Designing a minibinder against an Lrp/AsnC family regulator

The starting design is a 64-residue minibinder that lays one strand and one helix against its target, an Lrp/AsnC family transcriptional regulator from an uncultured Tateyamaria species. Every structure and every effect on binding described here is predicted by computation, not measured.

Target, possibly a single domain of the protein: MLDDVDRRILRHWQSDPSLAPTELAERARVSAGQLARRQAKMRAAGLVHGVQAMIDWAALGYAVEVSLRVTLDKTQGSAFDEFIDAARDVPEVIEIQTFLGRVDVRLSVIARDMAHYQHLYRSRILTLPHISDIEALMHVARIKSDEALPL

Starting binder: DDRKTVRIRIRAGRENGKKKYFADVLAGKGNRPLLPFFKNISFDTRIEAFDFAFEKMLWVLEIL

Backbone model:
Amino acid sequence: MLDDVDRRILRHWQSDPSLAPTELAERARVSAGQLARRQAKMRAAGLVHGVQAMIDWAALGYAVEVSLRVTLDKTQGSAFDEFIDAARDVPEVIEIQTFLGRVDVRLSVIARDMAHYQHLYRSRILTLPHISDIEALMHVARIKSDEALPL
Amino acid sequence: DDRKTVRIRIRAGRENGKKKYFADVLAGKGNRPLLPFFKNISFDTRIEAFDFAFEKMLWVLEIL
Repeated sequence: MLDDVDRRILRHWQSDPSLAPTELAERARVSAGQLARRQAKMRAAGLVHGVQAMIDWAALGYAVEVSLRVTLDKTQGSAFDEFIDAARDVPEVIEIQTFLGRVDVRLSVIARDMAHYQHLYRSRILTLPHISDIEALMHVARIKSDEALPL
Repeated sequence: DDRKTVRIRIRAGRENGKKKYFADVLAGKGNRPLLPFFKNISFDTRIEAFDFAFEKMLWVLEIL
């Protein structure tokens, strides 16, 4: 499906999505017209879904990030779609991934601190439809700074 | 670096024929395998299971 020209376009495009079309075409060694046609073809085929900014959530004050692995009760055929639709409405859910096998969905959740995470979990996560199991994995680094420890 | 890892799992299940929710809290330090501090603790509701697991997670993080 992808030829060598398409792969060259994607390599440069992925590396710097902010390139102007003329700059991308030049780097990929194609005409601007050929670039436009190939990009349109890749989008129509579902090979390119869009462009997203990479955001440093910690710099914006979100100190907690949790990966939630969710197993759904799939006795209803609509369970998966209903869960995904509801999860999209939670602003703190910044990524949703779907899987084959035992885990159905992985949610990436951000929060300002542990208290915010607890509140978010109780008010927004537990209310998502069709949950059977939830597993959270957290990594907590404790450097020699004791700023969070009460004395 | 003394990185700590905690895994919380809340599972629907049954106990004596009654629907229950089970909490697991596993934790470890560095690259070591996670150890079970609490496993198969049953509750009548999912929110109770989560509240227990969350409280125990905070405690485990202090003692690791």

Below, residues numbered above 100 are the target's, and the rest are the binder's. The binder's first strand runs antiparallel to a target strand, with K4, V6, I8, I10 and A12 making backbone hydrogen bonds to V140, M138, A136, I134 and S132, respectively. The binder's helix, from R46 to L61, covers a neighboring surface that includes the target helix bearing M114, Q118, Y121 and R122. Each variant is made from, and compared with, the best design so far, called the template.

1. What does I10N do in the binder's first strand? Result: The variant ranks about the same, and the template stays. N10 makes the same backbone hydrogen bond to the target's I134 as isoleucine does. That bond uses main-chain atoms, which probably explains why a polar side chain can replace a hydrophobic one here.

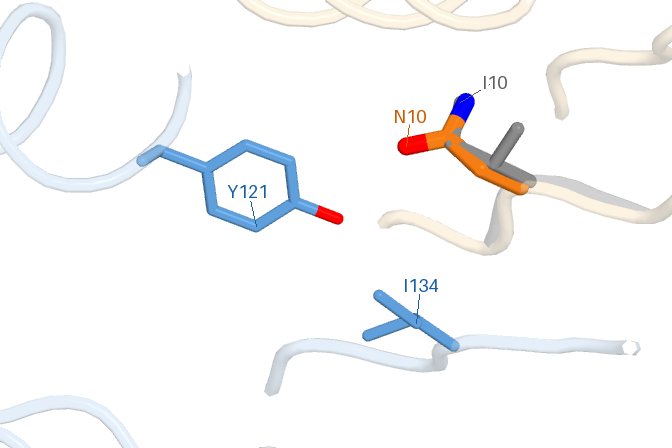
I10N beside target Y121 and I134, with the old side chain in gray, the new one in orange and the target's residues in blue. Here and below, any dashes link polar atoms that lie close in one sampled model; the discussion ignores those that don't recur across predictions.

2. How does the binder's helix respond to D51G? Result: Predicted affinity is lower, so D51 stays. The aspartate forms a salt bridge with the target's R122, while glycine makes no lasting contact. Losing the charge pair is a likely cause, though glycine's flexibility may also weaken the helix itself.

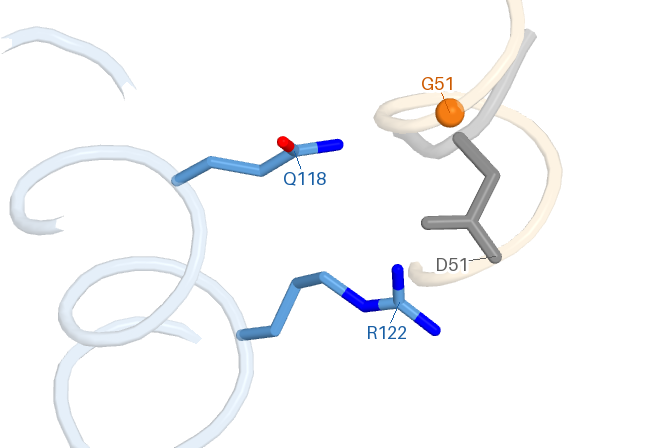
D51G with target residues Q118 and R122.

3. What comes of I8Y, in the middle of the first strand? Result: The ranking hardly moves, and the edit is not adopted. Y8 keeps the backbone bond to the target's A136, packs against that residue and adds a hydrogen bond to Y117. Binder L58 also comes into contact with M114. These additions bring no predicted gain, perhaps because fitting in the ring and its hydroxyl costs as much as it returns.

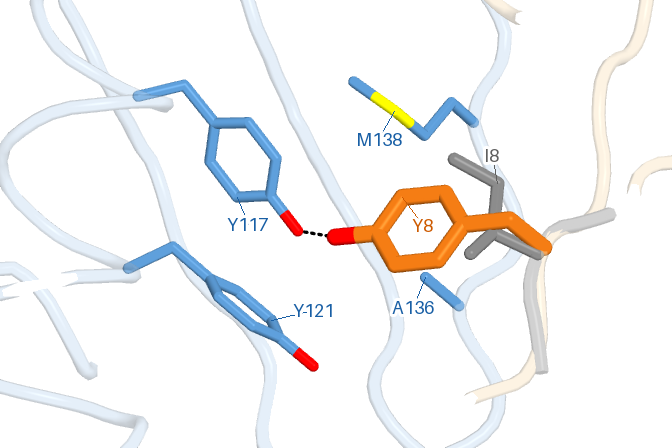
I8Y among target Y117, Y121, A136 and M138.

4. What happens when F50M and D51G are made together in the helix? Result: This variant ranks far worse and is discarded. In the template, F50 rests against the target's Q118, Y121 and R122, and D51 pairs with R122. The variant cannot be placed reliably on the target, so its contacts are unknown. Since D51G alone costs less, trading the rigid ring for a flexible methionine probably adds to the damage.

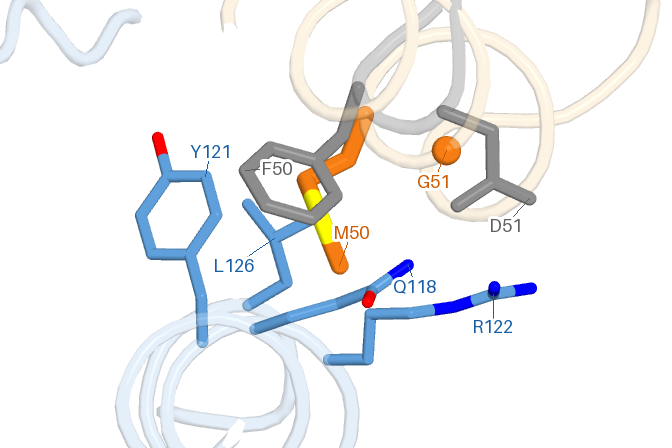
F50M and D51G opposite target Q118, Y121, R122 and L126.

5. How does D1N, at the binder's N-terminus, fare? Result: Predicted affinity is essentially unchanged, and D1 remains. The aspartate only grazes the target's R142, and asparagine has no stable partner. A charge on a loose chain end seems to contribute little, even near an opposite charge.

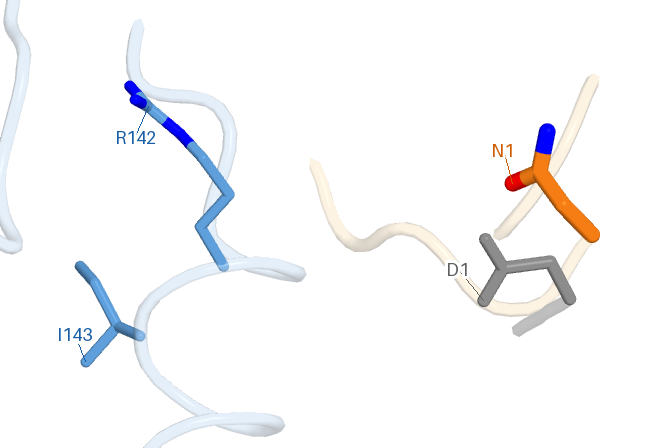
D1N near target R142 and I143.

6. What is the effect of V6T with R9A, both in the first strand? Result: The pair ranks better and becomes the template. T6 retains the backbone bond to the target's M138, and threonine, branched like valine, suits a strand. A9 still touches E135 but gives up the arginine's salt bridge with D133, while binder M57 loses its contact with M138. Those losses do not explain a gain, and neither edit can be credited alone. Evidently the design can do without this particular salt bridge.

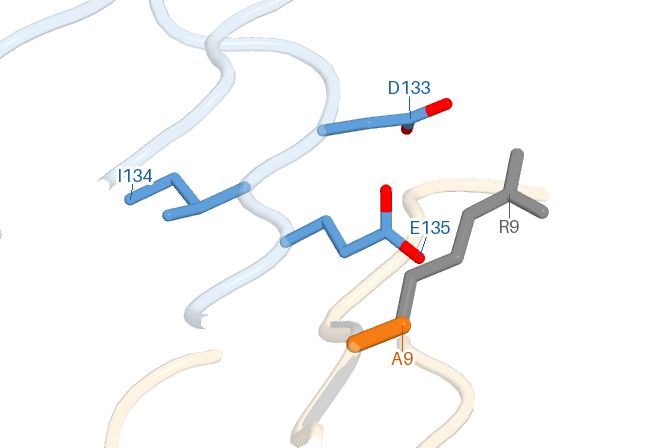
R9A alongside target D133, I134 and E135.

7. Where does the helix edit F54L leave the design? Result: It ranks worse, and F54 is kept. Phenylalanine lies against the target's M114 and Q118, whereas leucine reaches only Q118. Binder F50, one turn away, also loses touch with R122. Leucine is hydrophobic too, but it appears too small to cover this patch, and the shortfall seems to disturb its neighbor.

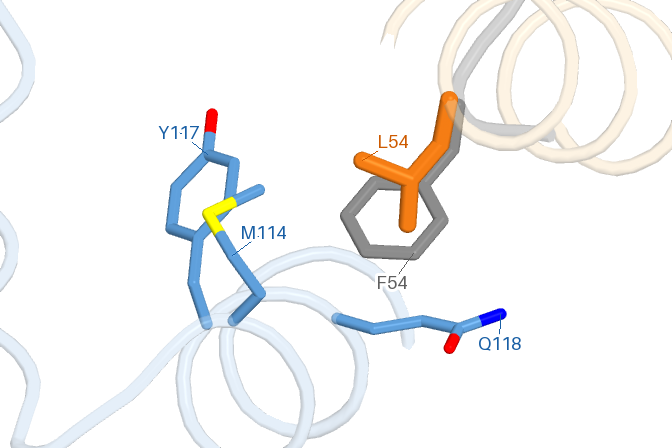
F54L facing target M114, Y117 and Q118.

8. What follows from R7L in the first strand? Result: Predicted affinity is higher, and L7 enters the template. Arginine lies against the target's E135 and forms a salt bridge with it; leucine packs against L137 instead. Binder A9 also loses contact with E135 in this model. A plausible reading is that two leucines shielding each other from water are worth more than an exposed charge pair, whose partners are already well solvated when apart.

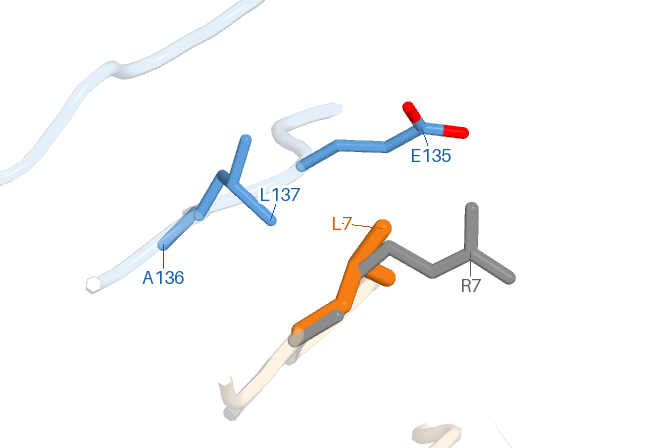
R7L next to target E135, A136 and L137.

9. How do D2E in the N-terminal loop and F54G in the helix fare together? Result: The variant ranks far worse, and neither edit is kept. No dependable binding pose emerges. In the template, D2 has no steady partner, while F54 now spans the target's M114, Y117 and Q118. The edits are not tested separately, but F54G is the likelier cause: even leucine falls short there, and glycine removes the side chain altogether.

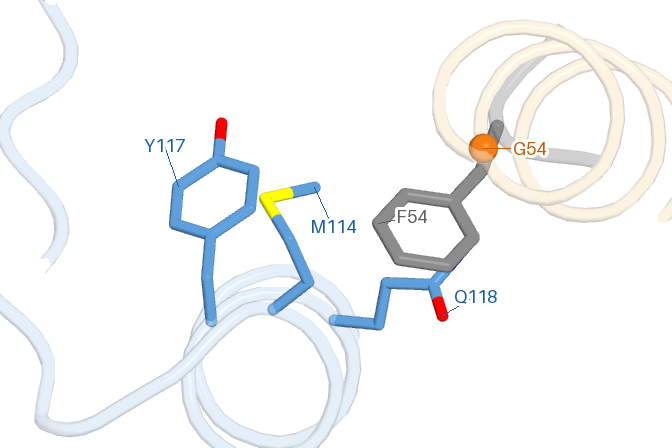
F54G with target M114, Y117 and Q118.

10. What does threonine do at binder position 8, in the edit I8T? Result: This one ranks better, so T8 is carried forward. The backbone bond to the target's A136 is the same before and after, and binder R3 loses a contact with A141. The contacts offer no explanation for the gain. A small, strand-favoring residue may simply fit comfortably, though size cannot be the whole story, since tyrosine ranks level with isoleucine.

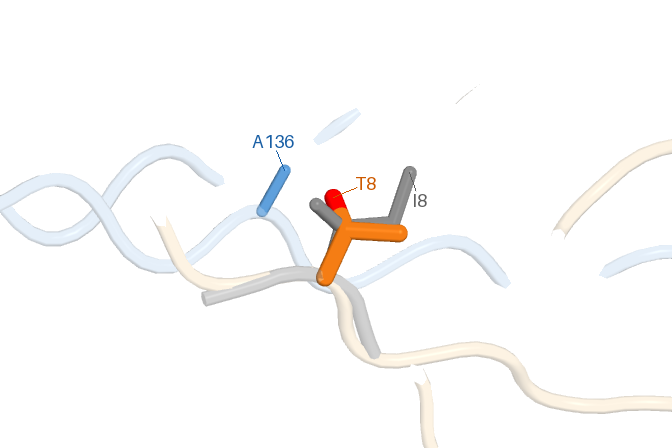
I8T beside target A136.

11. What about L7I in the strand combined with R46N in the helix? Result: Predicted affinity is lower, and the template stands. I7 packs against the target's L137 just as leucine does. R46 lies along L126 and I131 and hydrogen-bonds to the backbone of I131 and S132, but N46 keeps only the L126 contact. Asparagine seems too short to do arginine's double job of packing with its stem and bonding with its tip. That points toward R46N, although an effect of L7I cannot be excluded.

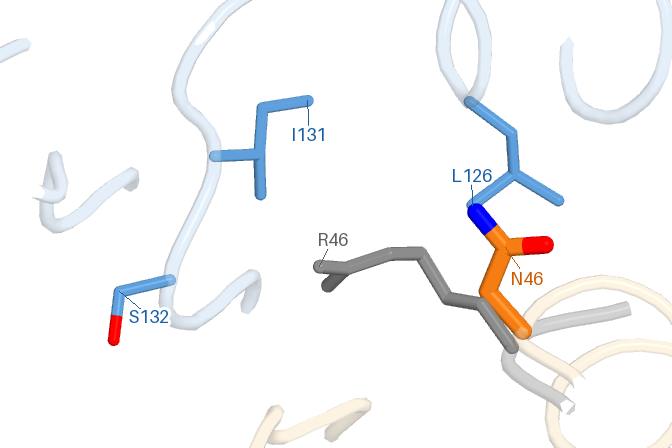
R46N near target L126, I131 and S132.

12. What results from D2N in the N-terminal loop together with L35E in the binder's third strand? Result: The variant ranks better, and both edits join the template. Neither position makes a lasting contact with the target, before or after, so direct contacts cannot account for the change. An effect on the binder's own fold or overall charge is possible, but this comparison does not tell the two edits apart.

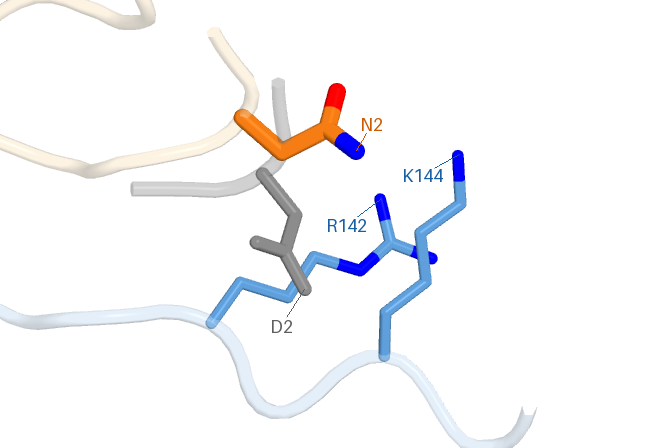
D2N in the vicinity of target R142 and K144.

13. How does the design take M57K, further along the helix? Result: Predicted affinity is far lower, and methionine stays. In the template, M57 nestles against the target's M114 and M138; with lysine, no trustworthy pose is found. The two side chains are similarly long and flexible, but lysine ends in a charge. Burying that charge against methionines, with nothing to neutralize it, is probably costly.

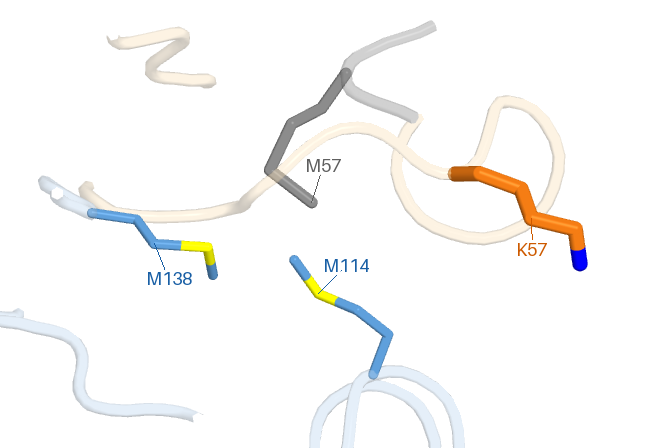
M57K, laid onto the template's pose, with target M114 and M138.

14. What happens when N2D restores the binder's original aspartate? Result: The two designs rank about level, and the template keeps N2. Neither residue holds a contact with the target. Because this variant retains E35 while undoing D2N, it suggests that the gain in variant 12 comes mainly from L35E, by some indirect route.

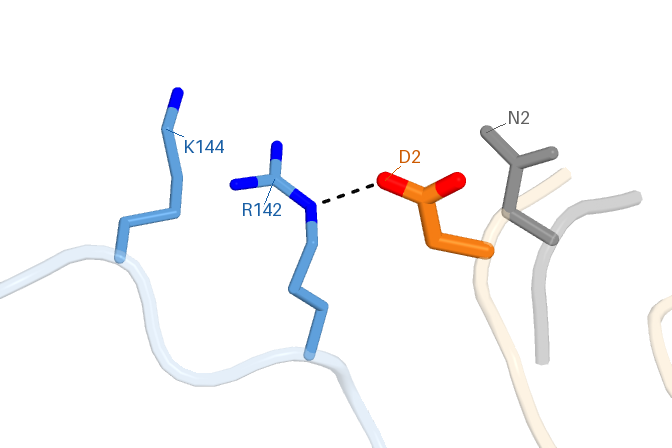
N2D with target R142 and K144.

15. How does the first strand respond to T6V with T8W? Result: The combination ranks far worse and is dropped. The backbone bonds to the target's M138 and A136 persist, and W8 adds packing against Y117, Y121 and A136. However, binder A12 loses its backbone bond to S132, and F54 loses Y117. The large indole may win its contacts by displacing others, exceeding the room that tyrosine finds here. T6V only restores a starting residue, which makes T8W the stronger suspect, but neither is isolated.

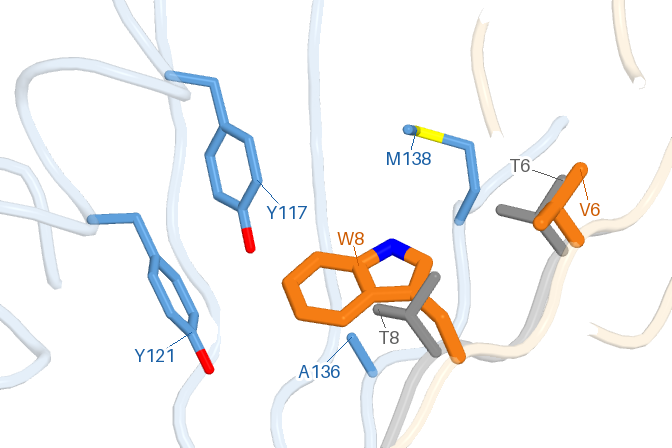
T8W and T6V among target Y117, Y121, A136 and M138.

16. What does F54L do on the present template? Result: It ranks far worse, and phenylalanine again stays. F54 covers the target's M114, Y117 and Q118, of which leucine retains only Q118, and binder R46 loses its packing on I131. The penalty is larger than in variant 7, possibly because the ring now has Y117 to lose as well. The size of an edit's effect can depend on the design around it.

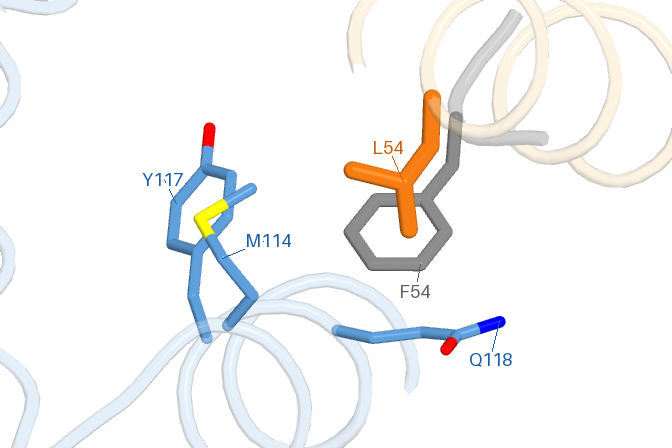
F54L opposite target M114, Y117 and Q118.

17. What is the outcome of A9Y in the strand plus F50I in the helix? Result: Predicted affinity is much lower, and both edits are rejected. The template's A9 touches the target's E135, and its F50 lies on Q118, Y121 and R122, but the variant's placement is too uncertain to read contacts from. Isoleucine lacks the flat ring and is less suited to a helix, while tyrosine might crowd the strand. Either edit, or both, could be responsible.

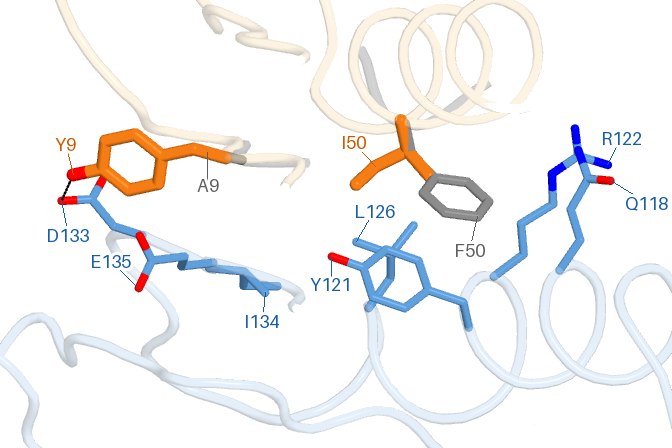
F50I and A9Y with target Q118, Y121, R122, L126, D133, I134 and E135.

18. How does F50L fare as a single edit in the helix? Result: The variant ranks far worse, leaving the template as it is. Leucine keeps the target's Y121 and R122 but exchanges Q118 for L126. Binder M57 loses M138, and K4 moves close to the like-charged R142. These distant changes suggest that the ring helps seat the whole binder. This fits the poor showing of the variants carrying methionine or isoleucine here: hydrophobicity alone does not seem sufficient.

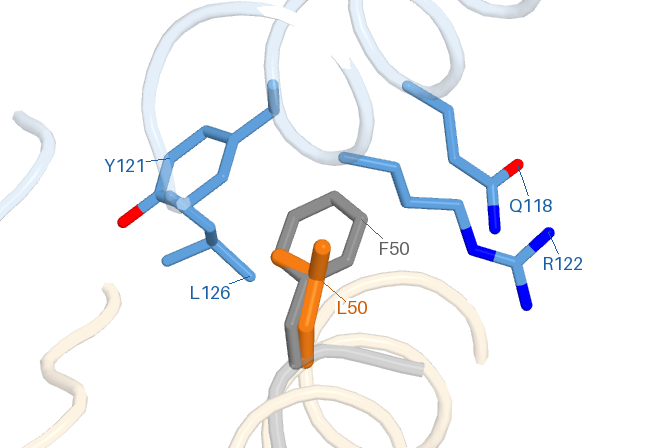
F50L against target Q118, Y121, R122 and L126.

The best design overall is variant 12, which carries D2N, V6T, R7L, I8T, R9A and L35E. It ranks far better than the starting design, and its interface is predicted with confidence.

Final binder: DNRKTTLTAIRAGRENGKKKYFADVLAGKGNRPLEPFFKNISFDTRIEAFDFAFEKMLWVLEIL

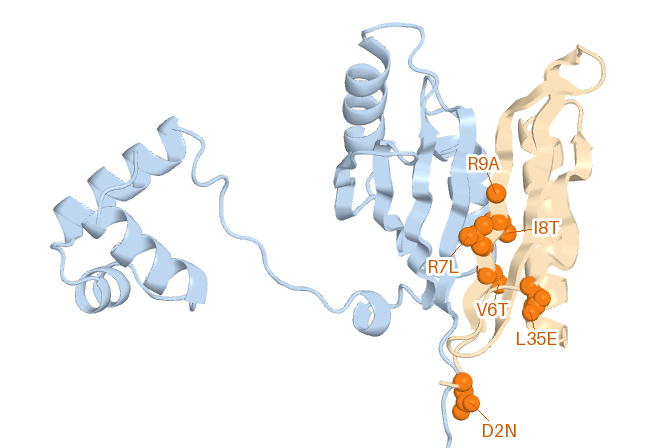
The whole final complex, with the target in pale blue, the binder in pale orange and side chains that differ from the start as orange spheres.

What does this target want from a binder? The predictions favor a strand paired by its backbone along the target's S132 to V140, backed by a closely fitting helix. On the binder's strand, they favor leucine at position 7, against L137, and threonine at position 8. Threonine at 6 and alanine at 9 are favored as a pair, and position 10 tolerates asparagine. The starting salt bridges from positions 7 and 9 are dispensable, although R11 pairs with E135 in the final model.

On the helix, the predictions favor phenylalanine at position 50, over the target's Q118, Y121 and R122, and again at 54, over M114, Y117 and Q118. They favor uncharged methionine at 57, against M114 and M138, and aspartate at 51 to pair with R122. Arginine at 46 probably helps by reaching the backbone of I131 and S132. Binder L58 and L61 complete the hydrophobic face, though neither is tested. Away from the interface, glutamate at 35 appears helpful, while swapping aspartate and asparagine at the first two positions matters little.

The predictions argue against shrinking either phenylalanine, placing lysine at 57 or glycine at 51, and probably against tryptophan at 8. Added contacts do not by themselves raise predicted affinity; the favored edits leave both the strand pairing and the aromatic packing in place.